# An antibody Fv against a BrnT family toxin

The target is a BrnT family toxin from Actinomycetes: MRVTDAALKRGYTLEQIEHAVIHHIDEFHDQDDHSLAILVGPTQSGDLLEVGVVFAPDGITIETVVHVMPARPTFLRRLKKR

The starting Fv, with each chain numbered sequentially: VH: QVQLQQSGAELVKPGASVKLSCKASGYTFTVLSIYWVKQRPGQGLEWIGEINLNTGFTNFNEKFKSKATLTVDKSSSTAYMQLSSLTSEDSAVYYCTRLFFKGYWGQGTLVTVSA VL: DIQMTQSPASLSVSVGETVTITCRASENLENRLAWYQQKQGKSPQLLVYAASNLKDGVPSRFSGSGSGTQYSLKINSLQSEDFGSYYCQHKDILTVTFGGGTKLEIK

The predicted pose of the binder on its target:
């Protein structure tokens, strides 16, 4: 799994990103770029991240992490309803 | 190239248990969730639950929470579903699938519960 | 609980006709909706993901549309190989919902 410089510039560590990916609780296609998947999961401290990933041609193996951000308020509201 | 290969058909008696398998092949093991789906003869698709292949974390449709148990063997990339206390209502085809990305589905396993 | 109502439940049509199948939801699905085709005795096959995106290899006569609470699958110029059952599917956090299905029969 490769992580781009752009994904690292938000100050998340490789360990935080990796933990969120491994422990994801949601996955969906990006609405603007269909080759991009969004995985949502916690860091070790419990902070929720949205992790944008590109899959290898098999559609399963994560090839590259291309951006990382805090989970958006709309996701947090949906999570509260569960 | 990627395949989800399911175990063969089962003929079982009421009250018994059965354990179904779903082997993922054609890729290096990675972070994935596998979903299990039930389809009774002539009926629609019904979600049973999901399992994270890396962590073993599970999430269930409440209807199936006491019926189904999901496990994983990471070394063989194989997901398992055990169905307990079988009744005729459990007679169905059971699929494993990787929803959303490429749409990989197993071929299905027919379970027939007969006295 | 998100409820999804798929209509019609069944439809009998001729080759060459245009078909529209609808899926209505009790709340906004945020375009997290897929369409599947299932031929008799086979596993479901993905047709459309993210509401409107056609899976590679699916014939262009299939198209998905909609947003919010209403989504549609359209089949232009129906072919004999298109008969079978069709399902919409939504995934939310920790839940997966399928529509009730549409059985498409060729006259």
């Amino acid at each position: 799994m490769r992580v781009t410089d752009a994904a690292l510039k938000r100050g998340y560590t490789l360990e935080q990103i990796e933990h969120a990916v491994i422990h994801h609780i949601d996955e969906f296609h990006d609405q603007d770029d269909h080759s991009l998947a969004i995985l949502v999961g916690p860091t070790q401290s419990g902070d929720l991240l949205e992790v944008g990933v590109v899959f290898a041609p098999d559609g399963i193996t994560i090839e590259t992490v291309v951006h990382v951000m805090p989970a958006r308020p709309t996701f947090l509201r949906r999570l509260k309803k569960r | 190239q990627v395949q989800l290969q399911q175990s063969g058909a089962e003929l079982v008696k009421p009250g018994a248990s059965v354990k179904l398998s779903c082997k993922a092949s054609g890729y290096t093991f990675t972070v994935l969730s596998i979903y299990w789906v039930k389809q009774r003869p002539g009926q629609g698709l019904e979600w049973i639950g999901e399992i994270n292949l890396n962590t073993g974390f599970t999430n269930f449709n409440e209807k199936f929470k006491s019926k189904a148990t999901l496990t994983v063997d990471k070394s063989s990339s194989t997901a398992y579903m055990q169905l307990s206390s079988l009744t005729s209502e459990d007679s169905a085809v059971y699929y494993c699938t990787r929803l959303f990305f490429k749409g990989y589905w197993g071929q299905g396993t027919l379970v027939t519960v007969s006295a | 609980d998100i409820q999804m109502t798929q209509s019609p439940a069944s439809l009998s049509v001729s080759v060459g006709e245009t078909v529209t199948i609808t899926c209505r939801a009790s709340e906004n699905l945020e375009n997290r909706l897929a369409w599947y085709q299932q031929k008799q005795g086979k596993s479901p096959q993905l047709l459309v993901y993210a509401a409107s995106n056609l899976k590679d290899g699916v014939p262009s006569r299939f198209s998905g549309s909609g947003s919010g609470t209403q989504y549609s699958l359209k089949i232009n110029s129906l072919q004999s190989e298109d008969f079978g059952s069709y399902y919409c599917q939504h995934k939310d956090i920790l839940t997966v919902t399928f529509g009730g299905g549409t059985k498409l029969e060729i006259k």

Every structure and every effect of a mutation described here is computed, and none is measured.

## Hydrophobic patches and the charged rim

The first variant pairs heavy-chain F101L with light-chain E30L. In CDR-H3, F101 lies against target H29, A37 and F55, while E30 in CDR-L1 grazes target Q31 and R78. Predicted stability matches that of the reference, the best design so far and for now the starting Fv. L101 trades target A37 for G59, and L30 rests on R78. An aromatic ring seems unnecessary at heavy-chain 101.

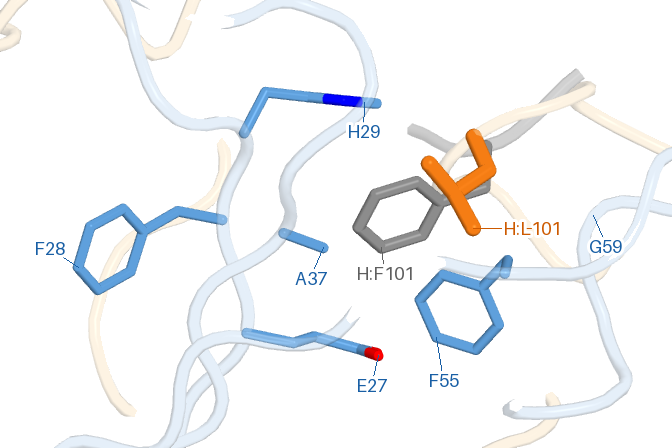
Heavy-chain F101L near target H29, A37 and F55, with the old side chain gray, the new one orange and target residues blue. Only one of the repeated predictions is pictured each time, with dashes for its possible hydrogen bonds; the text follows the consensus of the predictions, so the two can differ.

Next come heavy-chain T30I and light-chain I93V. T30 touches target I60; I93, in CDR-L3, contacts target D26, F75, R78, L79 and R82. The pair is predicted to be neutral and is dropped. I30 finds no steady partner and V93 keeps only target D26 and F75, so the lost contacts may contribute little.

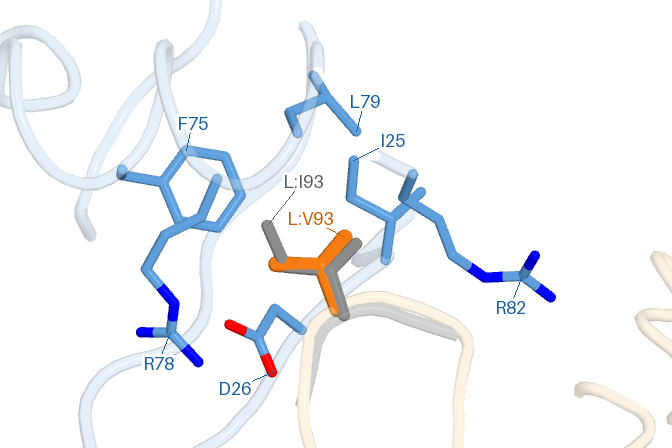
Light-chain I93V beside target D26, F75 and L79.

Heavy-chain V31I changes a CDR-H1 residue nestled against target V21, H24 and I62, and light-chain E30D shortens the acid near target Q31 and R78. Predicted stability is unchanged, as is the reference. I31 exchanges target I62 for I22, and the D30 backbone hydrogen-bonds to target Q31. The hydrophobic patch apparently accepts either branched side chain.

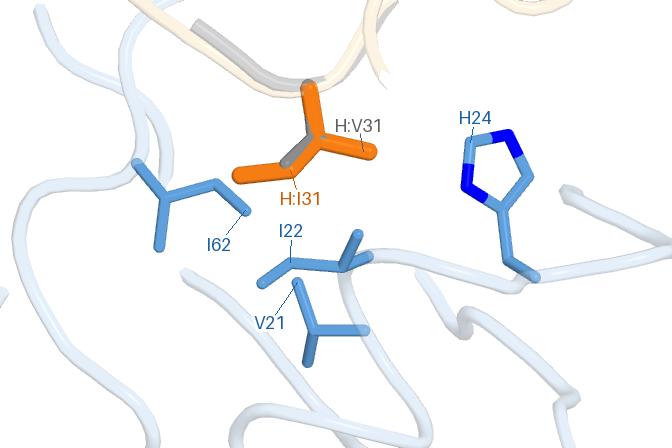
Heavy-chain V31I among target V21, I22, H24 and I62.

Heavy-chain Y27F removes a hydroxyl from a ring lying on target I60, while light-chain E27D shortens an acid paired with target K81. The complex is predicted to be about as stable as before, and neither is kept. Both contacts survive, suggesting that the ring and the charge matter more than these details.

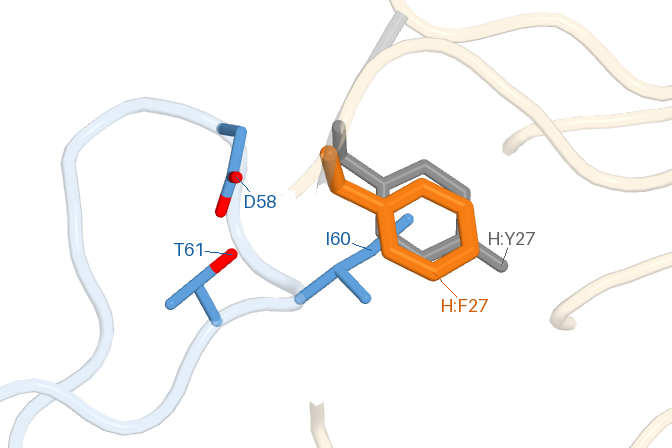
Heavy-chain Y27F beside target D58 and I60.

## Around the target's histidines

Light-chain N53S alters a CDR-L2 residue that touches and hydrogen-bonds to target H34. With it comes light-chain I93V, at the contact with target D26, F75, R78, L79 and R82. This variant is predicted to stabilize the complex and becomes the reference. S53 preserves both interactions with H34, and V93 touches target D26, F75 and L79. The earlier neutral result with I93V hints at the serine, but neither mutation is tested alone and the contacts show no clear gain.

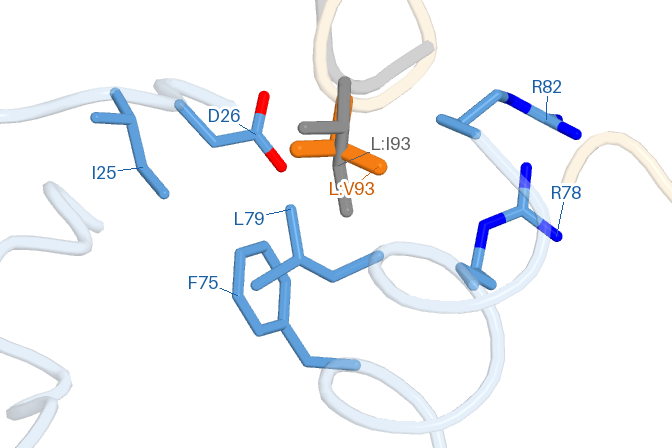
Light-chain I93V with target I25, D26, F75 and R78.

Heavy-chain V31I is now combined with heavy-chain F101K. Here V31 touches target V21, I22 and I62, and F101 touches target H29, S35, A37 and F55. No change in stability is predicted, so the reference stands. I31 loses I22 and K101 retains only H29, which suggests that heavy-chain 101 is permissive despite its extensive packing.

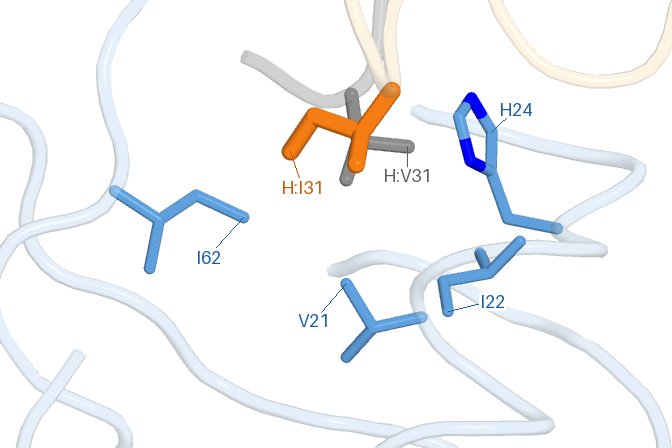
Heavy-chain V31I facing target V21, I22 and I62.

The same sites take heavy-chain V31I and F101I, alongside light-chain E27R and S53K, which replace the partners of target K81 and H34. Together they are predicted to destabilize the complex and are discarded. I31 and I101 still pack against the target, but R27 and K53 hardly reach their former partners. The light-chain changes are the likelier cause: arginine puts a positive charge near target K81, and lysine gives up the hydrogen bond to H34.

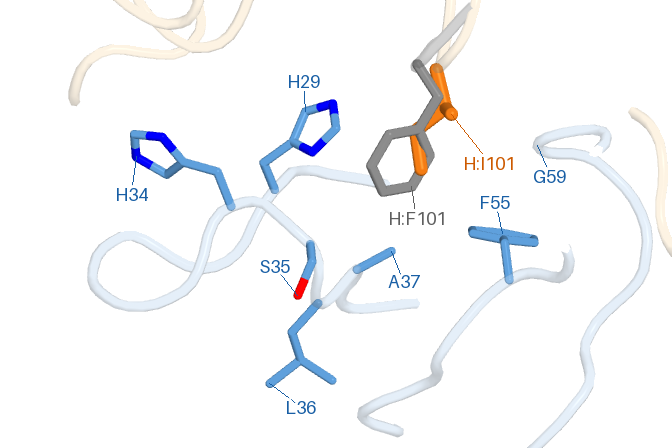
Heavy-chain F101I near target H29, A37, F55 and G59.

Another variant combines heavy-chain T55E, F100L and Y104R with light-chain A50V. T55 touches target I22 and H23, F100 target E27, and A50 target H29 and H34. Y104 covers target I60 and hydrogen-bonds to the D58 backbone. The prediction is a strongly destabilized complex, and the set is dropped. E55 hydrogen-bonds to H23 but leaves I22, L100 and V50 keep their partners, and R104 makes no steady contact. The hydrogen bond from heavy-chain S33 to target H24 also disappears. Losing the tyrosine's hold on the target loop is a plausible cause, though the other mutations could share the blame.

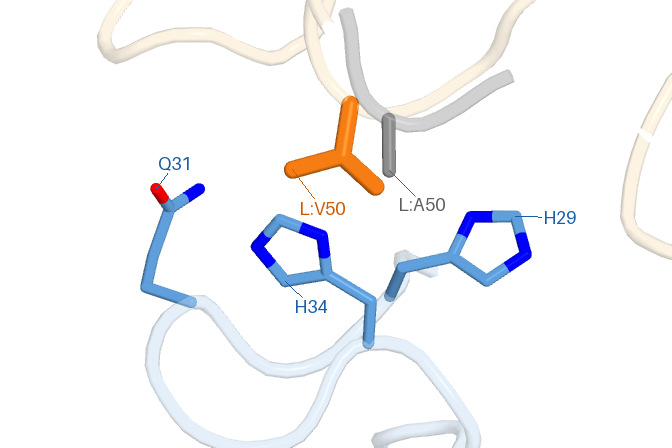
Light-chain A50V beside target H29, Q31 and H34.

Within CDR-H1, heavy-chain V31I joins S33H. V31 sits on target V21, I22 and I62, and S33 hydrogen-bonds to target H24. The pair is predicted to stabilize the complex, giving a new reference. I31 touches V21 and I22, while H33 packs against H24 and hydrogen-bonds to its backbone. Since earlier V31I variants brought no gain, histidine is the likelier contributor, perhaps because its ring adds surface while still offering a hydrogen bond.

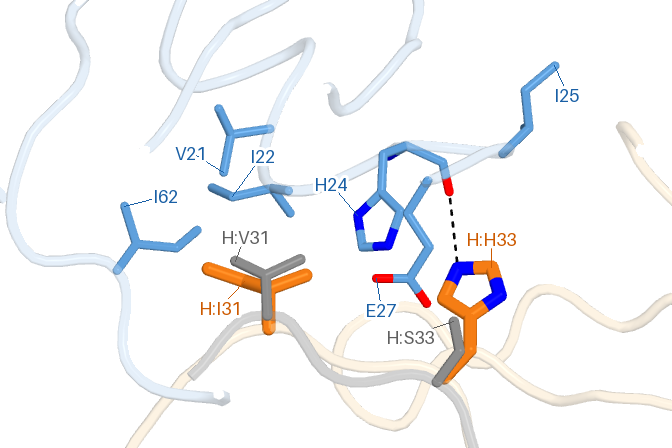
Heavy-chain V31I and S33H near target V21, I22, H24 and I25.

## The light-chain loops and the target's C-terminal end

Heavy-chain Y27W and N54A arrive with light-chain E30D and T95I. Y27 rests on target I60, N54 skims target I22, E30 skims target Q31, T74 and R78, and T95 hydrogen-bonds to target R82. The combination is predicted to stabilize the complex and takes over as the reference. W27 and A54 keep the same neighbors, and I95 packs against R82. D30 forms a salt bridge with R78 and a backbone hydrogen bond to Q31. Broader packing or better charge pairing might help, but no single mutation can be credited.

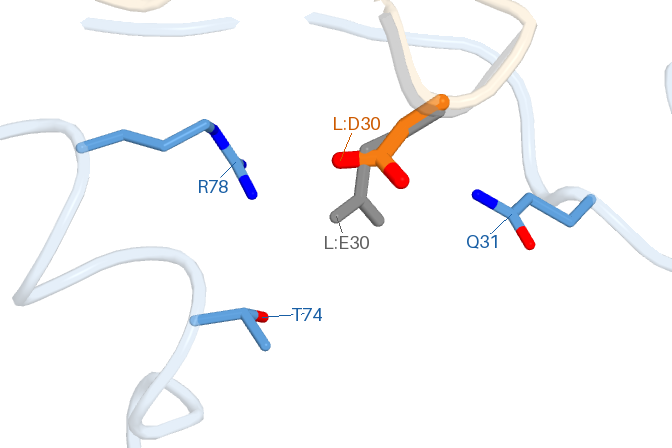
Light-chain E30D near target Q31, T74 and R78.

Light-chain D30P and I95F then replace those partners of target Q31, R78 and R82. Predicted stability holds level, and the reference is retained. P30 has no steady contact, while F95 still lies on R82. The D30 salt bridge therefore looks dispensable, unless other changes offset its loss.

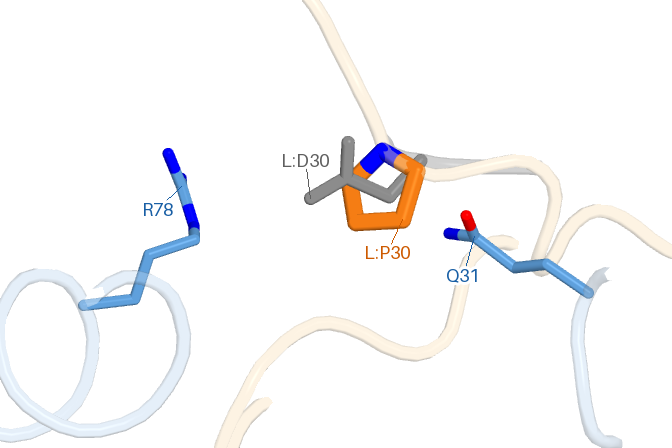
Light-chain D30P with target Q31 and R78.

In CDR-L3, light-chain D92G accompanies I95R. D92 forms a salt bridge with target R78 but also sits near the like-charged D26; I95 touches target R82. The variant is predicted to neither stabilize nor destabilize the complex and is set aside. Both new residues only brush the target. Removing D92 may cancel an attraction and a repulsion together, and the packing on R82 seems to matter little.

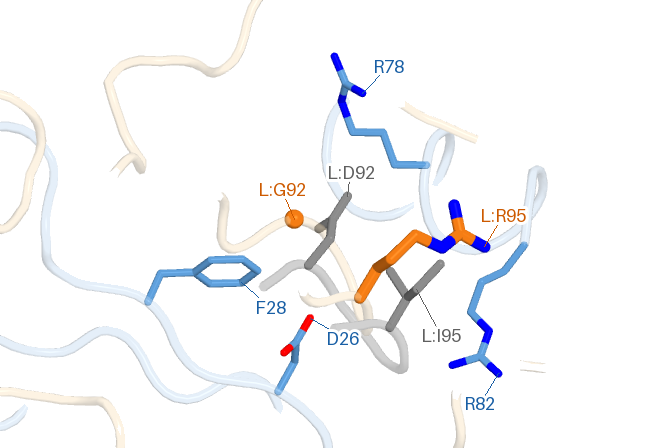
Light-chain D92G and I95R near target D26, F28, R78 and R82.

## CDR-H3 and the target's central strand

Heavy-chain F100R replaces a ring now spread across target E27, F28, H29 and A37, while light-chain D92Y replaces the acid between target D26 and R78. Again the predicted effect is neutral, and the reference stays. R100 merely grazes H29, whereas Y92 packs on target F28, F75 and R78. The tyrosine may compensate for the lost ring, or both sites may simply be tolerant.

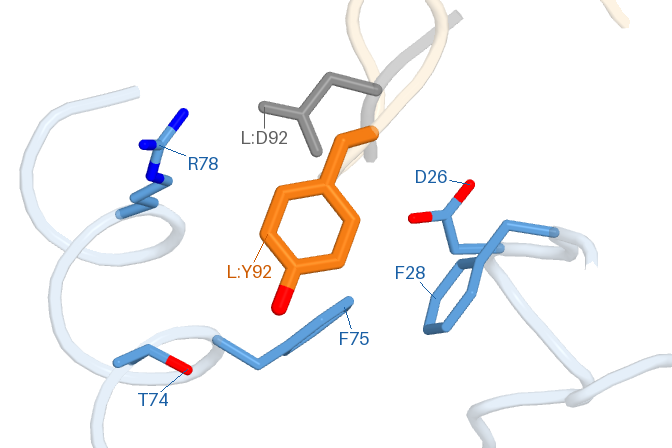
Light-chain D92Y among target D26, F28, F75 and R78.

Heavy-chain L32D and R98G alter a leucine on target I60 and an arginine that forms a salt bridge with target E27. The pair is predicted to destabilize the complex and is not kept. G98 has no steady contact, and D32 leaves I60 and sits near E27. That target acid loses its positive partner and gains a negative neighbor, a likely penalty, although the two mutations cannot be separated.

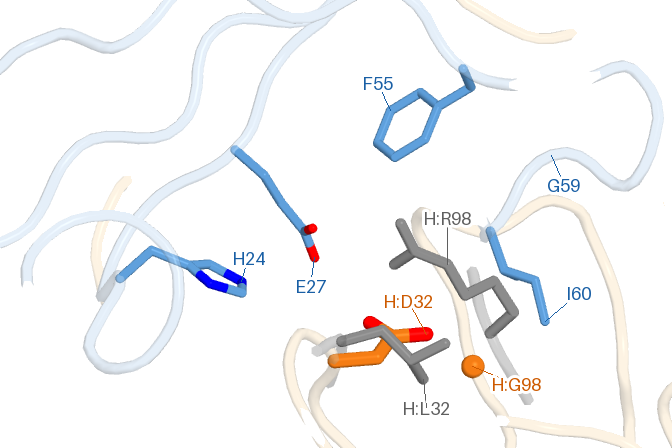
Heavy-chain L32D and R98G near target E27 and I60.

Heavy-chain F101L returns with light-chain R32K, Y49R and D92V. F101 touches target H29, F55 and G59; R32 pairs with target D26 and lies near F28 and R78; Y49 touches target H29; and D92 pairs with target R78. The net prediction is no change, so none is adopted. L101 keeps its contacts, V92 rests on R78, and K32 switches its salt bridge to target D30. R49 hydrogen-bonds to target H34 and the backbone of H29 and Q31. The new polar contacts may only replace what is lost.

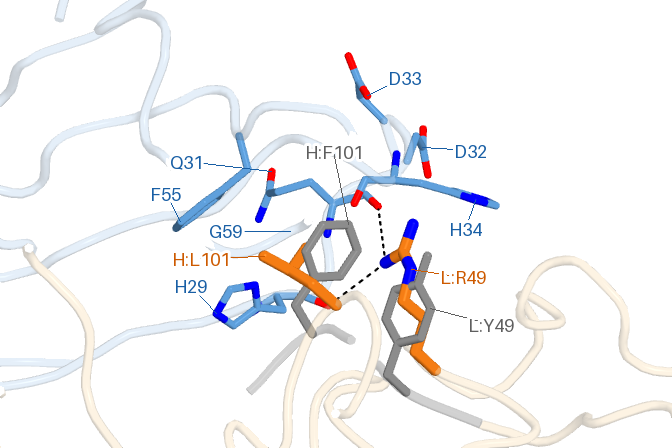
Heavy-chain F101L and light-chain Y49R around target H29, Q31, H34 and F55.

Heavy-chain F100L and light-chain Y49N each remove a ring from target H29, with F100 also touching target E27, F28 and A37. The complex is predicted to be similarly stable, leaving the reference in place. L100 keeps only E27, but heavy-chain F101 picks up target E27 and F28, and N49 hydrogen-bonds to H29. Neighbors seem able to cover for F100, which makes F100L a less likely cause of the earlier large destabilization.

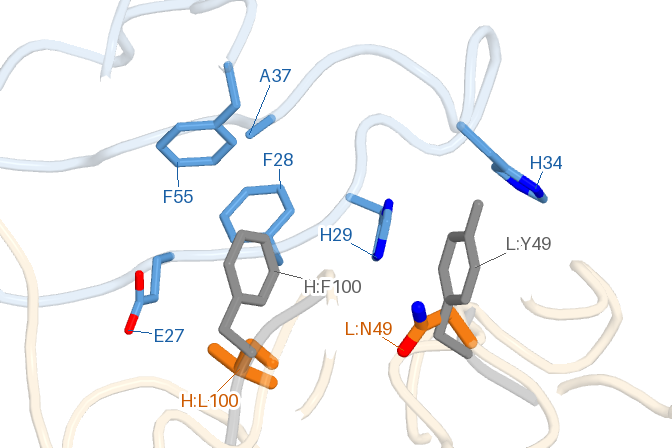
Heavy-chain F100L and light-chain Y49N near target E27, F28 and H29.

## What the target asks of a binder

The best design overall is predicted to form a far more stable complex than the starting Fv. It carries heavy-chain Y27W, V31I, S33H and N54A, and light-chain E30D, N53S, I93V and T95I: VH: QVQLQQSGAELVKPGASVKLSCKASGWTFTILHIYWVKQRPGQGLEWIGEINLATGFTNFNEKFKSKATLTVDKSSSTAYMQLSSLTSEDSAVYYCTRLFFKGYWGQGTLVTVSA VL: DIQMTQSPASLSVSVGETVTITCRASENLDNRLAWYQQKQGKSPQLLVYAASSLKDGVPSRFSGSGSGTQYSLKINSLQSEDFGSYYCQHKDVLIVTFGGGTKLEIK

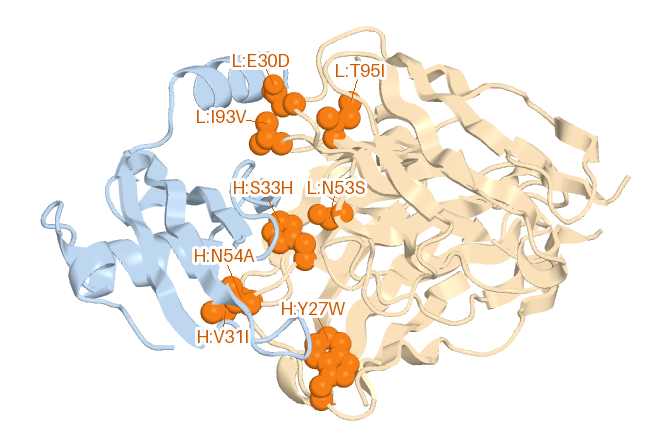
The whole final complex, with the target pale blue, the binder pale orange and side chains that differ from the start as orange spheres.

Although no mutation was tested alone, the predictions favor covering target I60 with hydrophobic side chains: an aromatic at heavy-chain 27, leucine at 32 and tyrosine at 104, which also bonds to the target D58 backbone. They favor arginine at heavy-chain 98 opposite target E27, and valine or isoleucine at heavy-chain 31 against target V21 and I22. The target's histidines appear to suit hydrogen-bonding partners, with histidine at heavy-chain 33 for H24 and serine at light-chain 53 for H34. Toward the target's C-terminus, the favored arrangement is an acid at light-chain 27 for K81 and a branched hydrophobe at light-chain 93 on F75.

Heavy-chain 100 and 101 and light-chain 30, 49, 92 and 95 look tolerant, so a residue's many contacts need not make it essential. The predictions argue against combinations that replace the residues covering target I60 with charged ones, leave target E27 without its arginine, or bring positive charges toward target K81 and H34.